# Mutations at a CheW-like domain interface: questions and answers

The target is a CheW-like domain-containing protein from the Bacteroidota/Chlorobiota group.

Target sequence: MHNIDISDIDKIVLFNLDDLKYAFQLSAVERVVTSVEITPLPKAPDIVLGIVNYQGLIIPVIDIRKRFRLPTKELSLEAQFVIAKTSKRLIVIVVDSVSGVYELGKSQIVDSAEAFPYTVYLSGISKIDSNIVLITDLEKFLTNEEEKILAEIV

Starting binder design: SKKLKSYLKKLKDIIEKYGDIISIPVGPTLVYLYVKIKEYLASKDQNEEKEKKLEKLIAELLKDMLRKNPINDDEFRDRINDIIDKVEN

Backbone model:
Amino acid sequence: MHNIDISDIDKIVLFNLDDLKYAFQLSAVERVVTSVEITPLPKAPDIVLGIVNYQGLIIPVIDIRKRFRLPTKELSLEAQFVIAKTSKRLIVIVVDSVSGVYELGKSQIVDSAEAFPYTVYLSGISKIDSNIVLITDLEKFLTNEEEKILAEIV
Amino acid sequence: SKKLKSYLKKLKDIIEKYGDIISIPVGPTLVYLYVKIKEYLASKDQNEEKEKKLEKLIAELLKDMLRKNPINDDEFRDRINDIIDKVEN
Repeated sequence: MHNIDISDIDKIVLFNLDDLKYAFQLSAVERVVTSVEITPLPKAPDIVLGIVNYQGLIIPVIDIRKRFRLPTKELSLEAQFVIAKTSKRLIVIVVDSVSGVYELGKSQIVDSAEAFPYTVYLSGISKIDSNIVLITDLEKFLTNEEEKILAEIV
Repeated sequence: SKKLKSYLKKLKDIIEKYGDIISIPVGPTLVYLYVKIKEYLASKDQNEEKEKKLEKLIAELLKDMLRKNPINDDEFRDRINDIIDKVEN
């Protein structure tokens, strides 16, 4: 699995979970769509809310709030689904809203790997205006074990 | 510079002591500031203007972090407020 190098981050998709700002690297985002009904998937890893059908493709929906130990939130009609591509598969991430696309220079991004375990899901930390922005590493959203389970049932 | 080294140590101690219980937004804020201070102290281009700008950043982000992320730990909040007070005075 290839880790995202801080030097490769130049465009991000900014999104919100509660009052907090997060990001994906733009190159990983295929599409943002409004929420649709999620079909439950028995025997899926706990992090997986279920599946959706996107243009004939069956894509697992990942509960990013569980991954980040955030408070649970019922899926609302206002929620947005970010369809993203990892090195292994397409996934859907449920977010509260997408704010847009931003460009960040290398000097604006702090390397999150500096020794602390709660940054394991981040590829970088930045600041836009007065807000800390958590640049997430999509390759880390599923563990190897979770990937193996999904490969058997999707 | 001596003050910034003190803030660096305080931030590291907080991160290590509370790392298991701090939420994902709080931890990254502390890490961001820790790294920014460390980078400044390692830089060749230190001056009073840049140091004051960094101190303003420290206070701004720590205050915003506490306001947006209510932490149910009085000692944690006291340690963060101590840094804010020292930066602003």

The structures and outcomes here are all computed, read from a model's scoring of the interface, and none has been measured.

## 1. T29V, E60D and K68E

What happens when the starting design, which is the first reference, takes T29V in helix 2 with E60D and K68E in helix 3?

Result: The trio ranks far worse, so the reference is unchanged. In the reference, the binder's T29 sits against the target's I132, E60 hydrogen-bonds to S130, and K68 just reaches N131. With the mutations, the model settles on no trustworthy interface, so new contacts can't be read. K68E swaps a positive charge for a negative one near the target's acidic D19, which may hurt, but the trial can't separate the three.

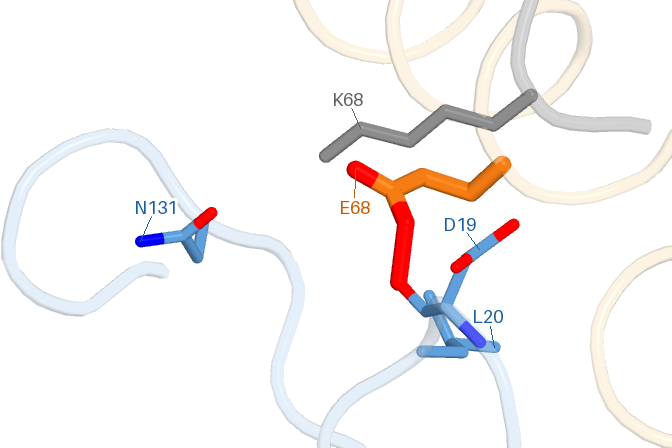
Close-up of K68E, with the old side chain in gray, the new one in orange and the target's D19, L20 and N131 in blue. Dashes in these pictures mark polar contacts in a single prediction; the discussion ignores those that don't recur across predictions.

## 2. I15V, P28L and V31S

Can the binder's helices 1 and 2 take I15V, P28L and V31S together?

Result: The predicted effect is strongly negative, and the reference stays. I15 and V31 both touch the target's F116 and Y118, with V31 also meeting I125, while P28 lies against Y118, L122, I125 and L134. No reliable pose remains to show what replaces these contacts. V31S puts a polar group among greasy neighbors and P28L adds bulk; either could contribute, and neither is isolated.

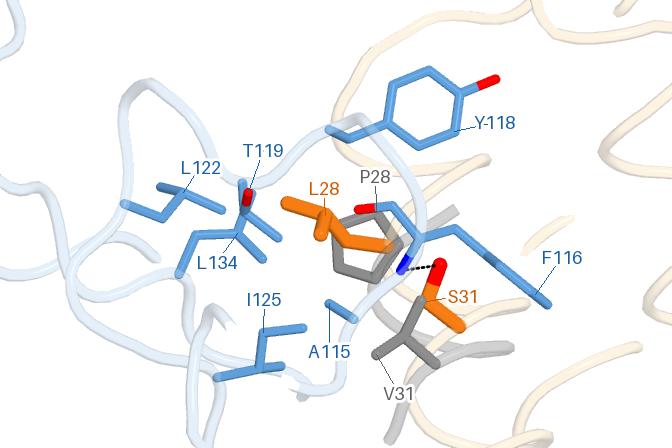
Close-up of P28L and V31S, with the target's A115, F116, Y118, T119, L122, I125 and L134.

## 3. G27E

G27, in helix 2, has no side chain to speak of. What does a glutamate do there?

Result: This single mutation is predicted to weaken binding by a large margin, and the reference is kept. G27 only grazes the target's Y118, and the model gives no dependable placement for E27. Because nothing else changes, the loss belongs to G27E. A likely reason is that a charged side chain is poorly suited to a spot facing an aromatic ring.

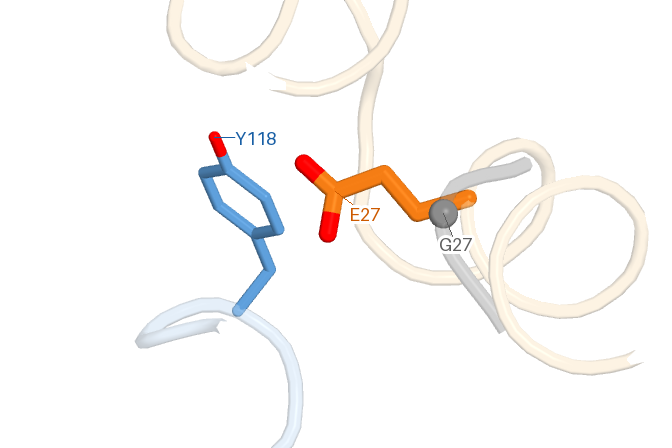
Close-up of G27E, with the target's Y118.

## 4. I15F, I22W and K36W

What if three positions gain large aromatic side chains: I15F in helix 1, I22W in the following loop and K36W in helix 2?

Result: The design ranks far worse, and the reference doesn't move. Before the change, I15 contacts the target's F116 and Y118, I22 contacts Y118, and K36 lies by V110 while its side chain hydrogen-bonds to the backbone of S107. The modelled interface is too uncertain to compare afterward. Added bulk may not fit, though the trial doesn't show at which position.

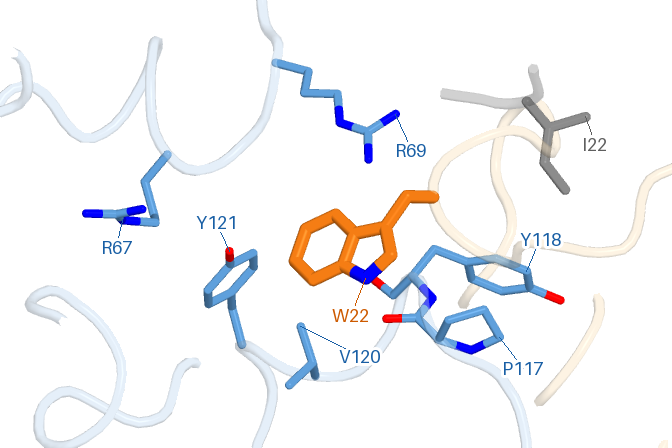
Close-up of I22W, laid onto the earlier design's pose, with the target's R67, R69, P117, Y118, V120 and Y121.

## 5. N69I

Does a greasy side chain help at N69, in the loop after helix 3?

Result: N69I ranks about level with the reference, which therefore stays. Neither N69 nor I69 holds a lasting contact with the target. Elsewhere, the binder's K68 gains contact with the target's D19, while K36 loses its hydrogen bond to the S107 backbone. A side chain with no steady partner has little to offer, which may be why the change is neutral.

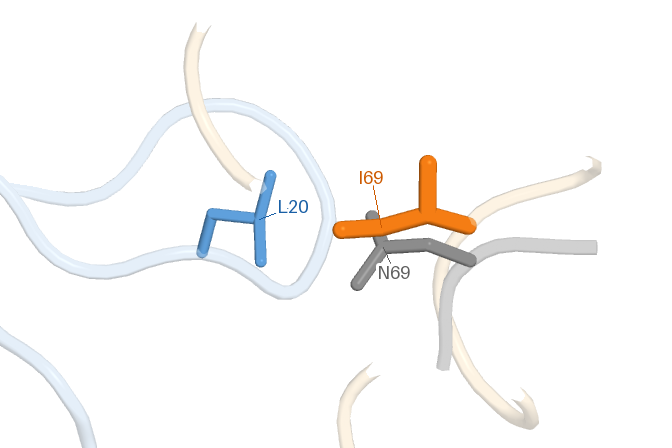
Close-up of N69I, with the target's L20.

## 6. I15Y, G19Y and L61V

How does the interface respond to two new tyrosines, I15Y in helix 1 and G19Y in the next loop, alongside the trimmed L61V in helix 3?

Result: There is no clear predicted change, and the reference remains. Y15 keeps the target's F116 but gives up Y118, which Y19 now covers. V61 still touches K127 and I132, as L61 did. E60 loses its hydrogen bond to S130. One aromatic contact seems to stand in for another, which would fit the even result.

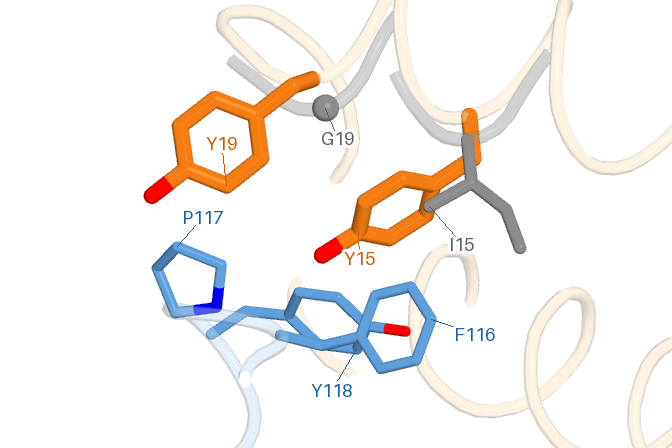
Close-up of I15Y and G19Y, with the target's F116, P117 and Y118.

## 7. P28A

P28 sits in helix 2. What if it is cut down to alanine?

Result: P28A alone is predicted to boost binding by a large margin, and it becomes part of the new reference. The smaller A28 keeps the target's I125 and L134 but lets go of Y118 and L122. In return, the backbones of D20 and I22 hydrogen-bond to R69, and I24 pairs backbone to backbone with F68. K36 loses its bond to S107. The smaller side chain may let the neighboring segment settle closer to the target.

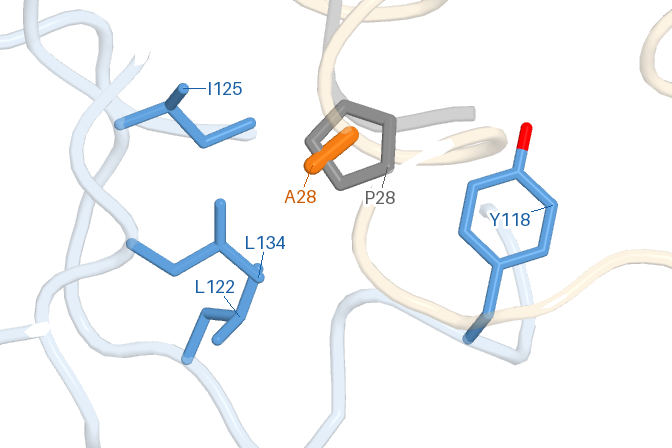
Close-up of P28A, with the target's Y118, L122, I125 and L134.

## 8. I22V

With P28A in place, does the loop residue I22 need its full size?

Result: I22V ranks about the same, so the reference keeps I22. V22 preserves the backbone hydrogen bond to the target's R69. That bond doesn't depend directly on the side chain, a plausible reason for the tolerance. The model does drop D20's bond to R69 and the contacts of I24 and V31 with Y118, without a matching fall in rank.

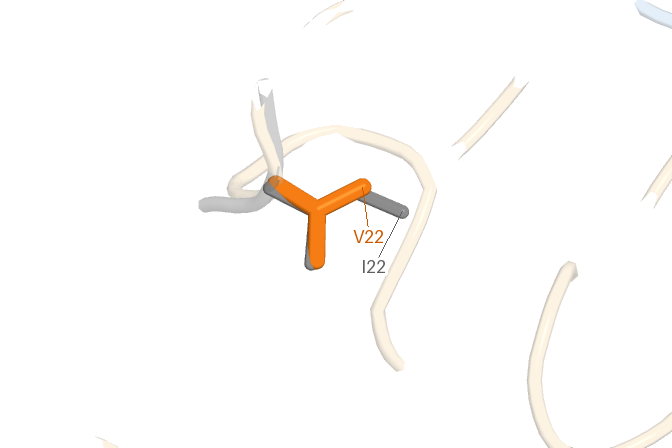
Close-up of I22V, where no target residue is close enough to be drawn.

## 9. I22V, S23P and N81E

What if I22V returns with its loop neighbor changed, S23P, and with N81E in helix 4?

Result: The predicted effect is neutral, and none of the three is carried forward. V22 again keeps its backbone bond to the target's R69. S23's contact with R69 thins to a light brush against F68, R69 and L70, and position 81 has no steady contact with either residue. Small contacts from V31, N69 and P70 also vanish. These losses look peripheral, given the level rank.

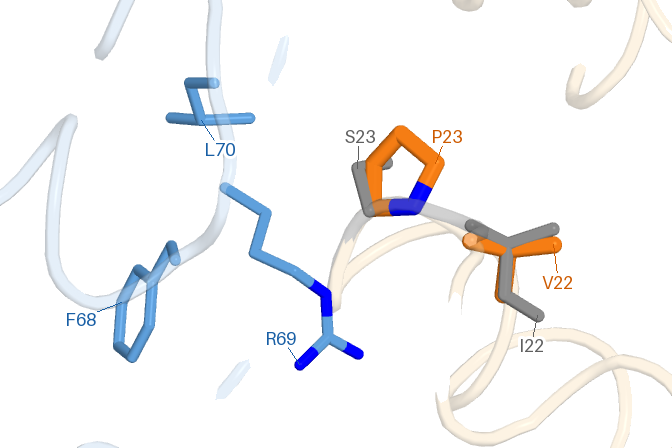
Close-up of S23P and I22V, with the target's F68, R69 and L70.

## 10. I22V, G27V and K53E

What does a small greasy side chain do at position 27, tested as G27V with I22V and with K53E in helix 3?

Result: The combination ranks better and becomes the new reference, carrying all three mutations on top of P28A. V27 now rests on the target's Y118, which G27 only skimmed. V22 keeps its bond to R69, and residue 53 has no steady contact before or after. I22V alone made no difference earlier, so the new greasy contact is a reasonable explanation, but G27V isn't isolated from K53E.

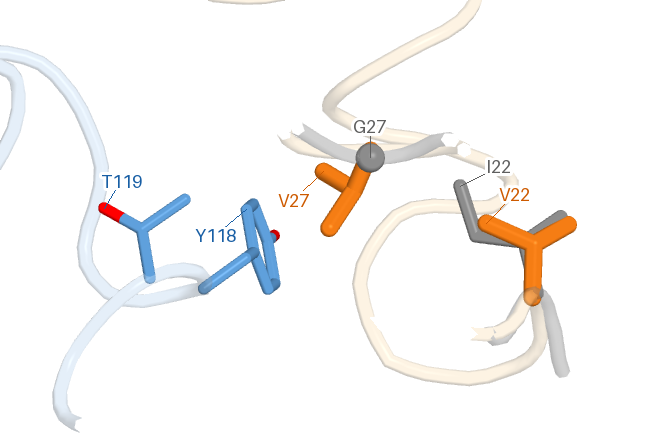
Close-up of I22V and G27V, with the target's Y118 and T119.

## 11. I21K, V35A and N69H

Can the new reference accept I21K and N69H in its loops and V35A in helix 2?

Result: Together they are predicted to diminish binding, so the reference holds. A35 still meets the target's V110, but with a smaller greasy surface, which may cost something. K21, like I21, only skirts R69, and H69 loses N69's faint touch on L20. The backbone of E16 gains a hydrogen bond to Y118, which doesn't rescue the design. The blame can't be divided.

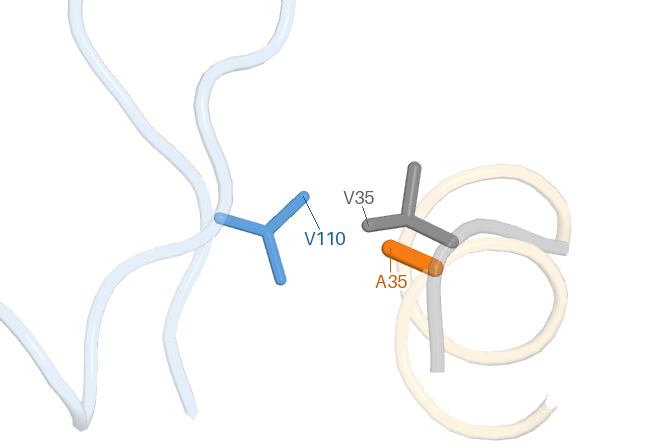
Close-up of V35A, with the target's V110.

## 12. I15V, Y32F and K68E

What follows from trimming I15V, removing a hydroxyl with Y32F, and reversing a charge with K68E?

Result: The design ranks worse, and the reference is retained. V15 still touches the target's F116 and Y118. F32 keeps all of Y32's partners, V110, I125, S126 and I132, and adds K127. The visible damage is at position 68, where E68 keeps L20 but loses D19 and the hydrogen bond to N131. Repulsion between E68 and the acidic D19 is a likely factor, though not a proven one.

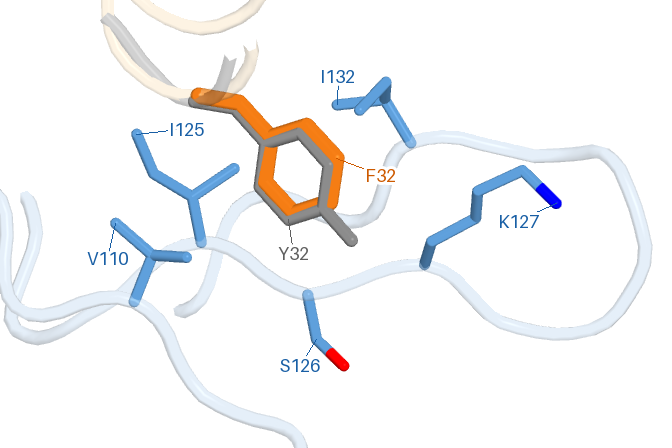
Close-up of Y32F, with the target's V110, I125, S126, K127 and I132.

## 13. E60K, K68R and P70V

How much do the exact side chains matter along the polar edge, tested with E60K and K68R in helix 3 and P70V in the loop beyond?

Result: Binding is predicted to be much the same, and the reference stays put. K60 still hydrogen-bonds to the target's S130, now to its backbone. R68 reproduces K68's contacts with D19 and L20 and its bond to N131, as might be expected when the positive charge is kept. V70 makes firmer contact with P71, without a visible benefit.

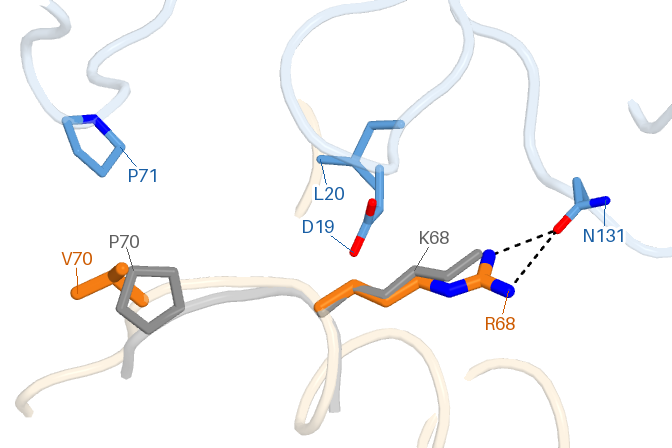
Close-up of K68R and P70V, with the target's D19, L20, P71 and N131.

## 14. D20E, Y32E and N69L

What if Y32, in the middle of helix 2, becomes glutamate, with D20E and N69L in the loops?

Result: The predicted effect is severely negative, and the reference survives. E20 keeps the target's Y118, and L69 gains a fuller contact with L20. Y32, however, touches V110, I125, S126 and I132, while E32 retains only I125. Replacing a broad aromatic ring with a charged chain in this mostly greasy patch probably hurts, although the three mutations were never separated.

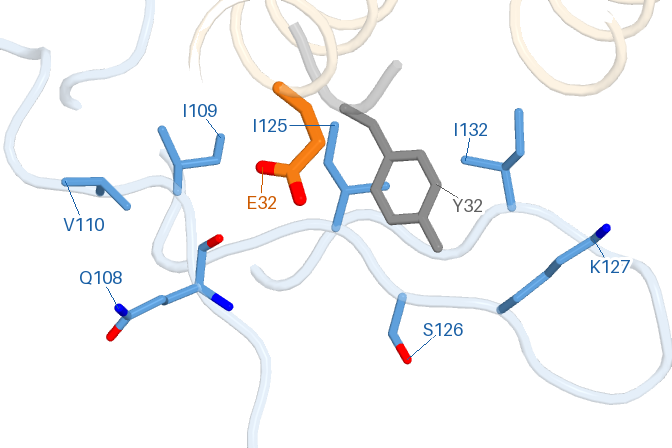
Close-up of Y32E, with the target's Q108, I109, V110, I125, S126, K127 and I132.

## 15. V31I, L57M and L61Y

Do larger or reshaped greasy side chains help, with V31I in helix 2 and L57M and L61Y in helix 3?

Result: The trio ranks roughly even with the reference, which is not replaced. I31 holds the same target residues as V31: S112, F116 and I125. M57 loosens its hold on K127, whereas Y61 adds S130, including a hydrogen bond to its backbone. K68 loses its bond to N131. Gains and losses may simply offset each other.

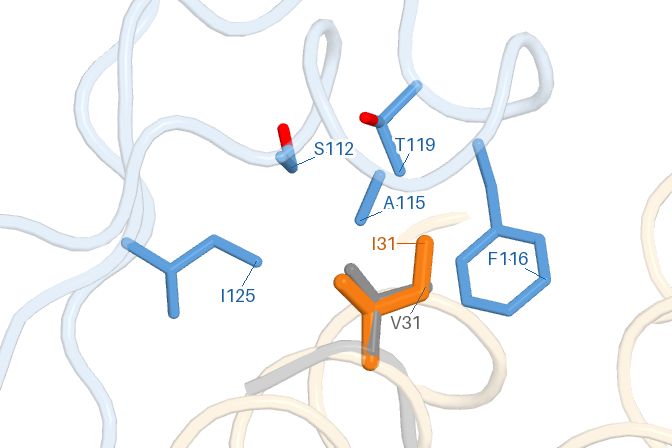
Close-up of V31I, with the target's S112, A115, F116, T119 and I125.

## 16. E16V, A28M and V31I

Can position 28 be enlarged again, as A28M, alongside V31I and E16V in helix 1?

Result: This set ranks far worse, and the reference keeps A28. M28 actually touches more of the target, adding T119 and L122 to I125 and L134. Meanwhile I31 keeps only F116, I24 loses L122, and Y32 loses S126. The longer side chain may crowd its neighbors; the trial doesn't isolate it, but V31I was part of a neutral set before.

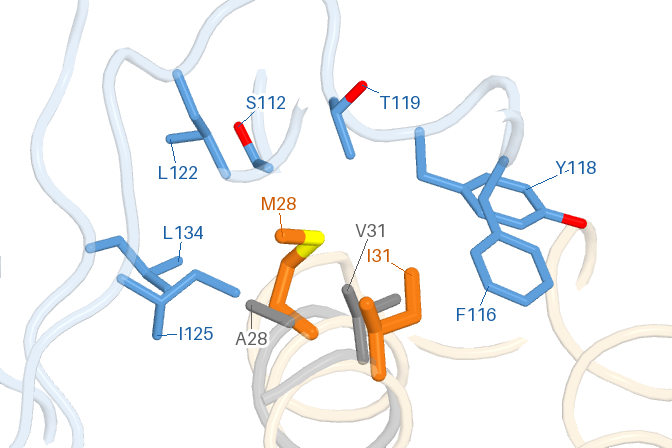
Close-up of A28M and V31I, with the target's S112, F116, Y118, T119, L122, I125 and L134.

## 17. V27I

Is there anything to gain from one more carbon at position 27?

Result: V27I makes no real difference to the predicted rank, so V27 stays in the reference. Both side chains rest against the target's Y118. They are similarly greasy and close in size, which fits the result.

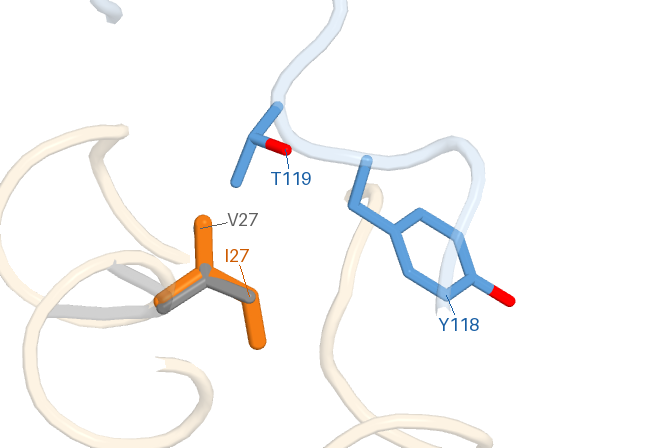
Close-up of V27I, with the target's Y118 and T119.

## 18. K36R

Does arginine do better than lysine at K36, toward the end of helix 2?

Result: The two are predicted to be equivalent, and the reference keeps K36. K36 only grazes the target's V110, and R36 has no steady contact at all. The positive charge is unchanged and little was at stake in contacts, so a neutral outcome is unsurprising.

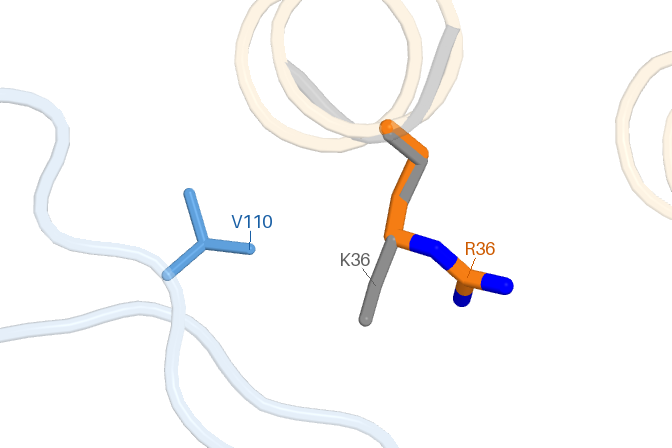
Close-up of K36R, with the target's V110.

## Which design ranks best, and what does this target want?

The best design is the reference set in trial 10. It differs from the start by I22V, G27V, P28A and K53E, and is predicted to bind far better.

Final binder sequence: SKKLKSYLKKLKDIIEKYGDIVSIPVVATLVYLYVKIKEYLASKDQNEEKEKELEKLIAELLKDMLRKNPINDDEFRDRINDIIDKVEN

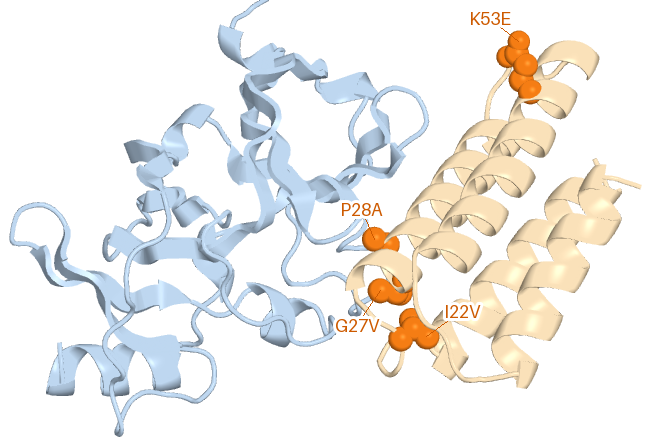
The whole final complex, with the target in pale blue, the binder in pale orange and the side chains that differ from the start as orange spheres.

The predictions favor a binder whose helix 2 offers a closely fitted, mostly greasy face. Its I24, P25, V27, A28, V31 and V35 meet target residues that include L20, F68, V110, F116, Y118, I125 and L134. I24 and P25 were never varied, so their importance is inferred from contacts alone.

Position 28 favors a small side chain: alanine clearly outranks proline, and the sets with leucine or methionine fell far behind. Position 27 suits valine or isoleucine, while glutamate there is the clearest single mutation to avoid. Position 32 appears to want an aromatic ring spanning V110 to I132, since the set with glutamate did very poorly; whether the hydroxyl matters is unresolved.

At the polar edge, a positive charge at position 68 suits the target's D19 and N131. Arginine kept those contacts, and both sets with glutamate ranked worse. Position 60 can reach S130 as glutamate or lysine. Positions 22 and 61 tolerate some change, though large aromatics at 22 remain doubtful.

More contact is not always better. The gain from P28A came with fewer contacts at that residue, and the methionine set lost ground despite adding some. For this target, the predictions favor fit over bulk, and advise against placing charge within the greasy face.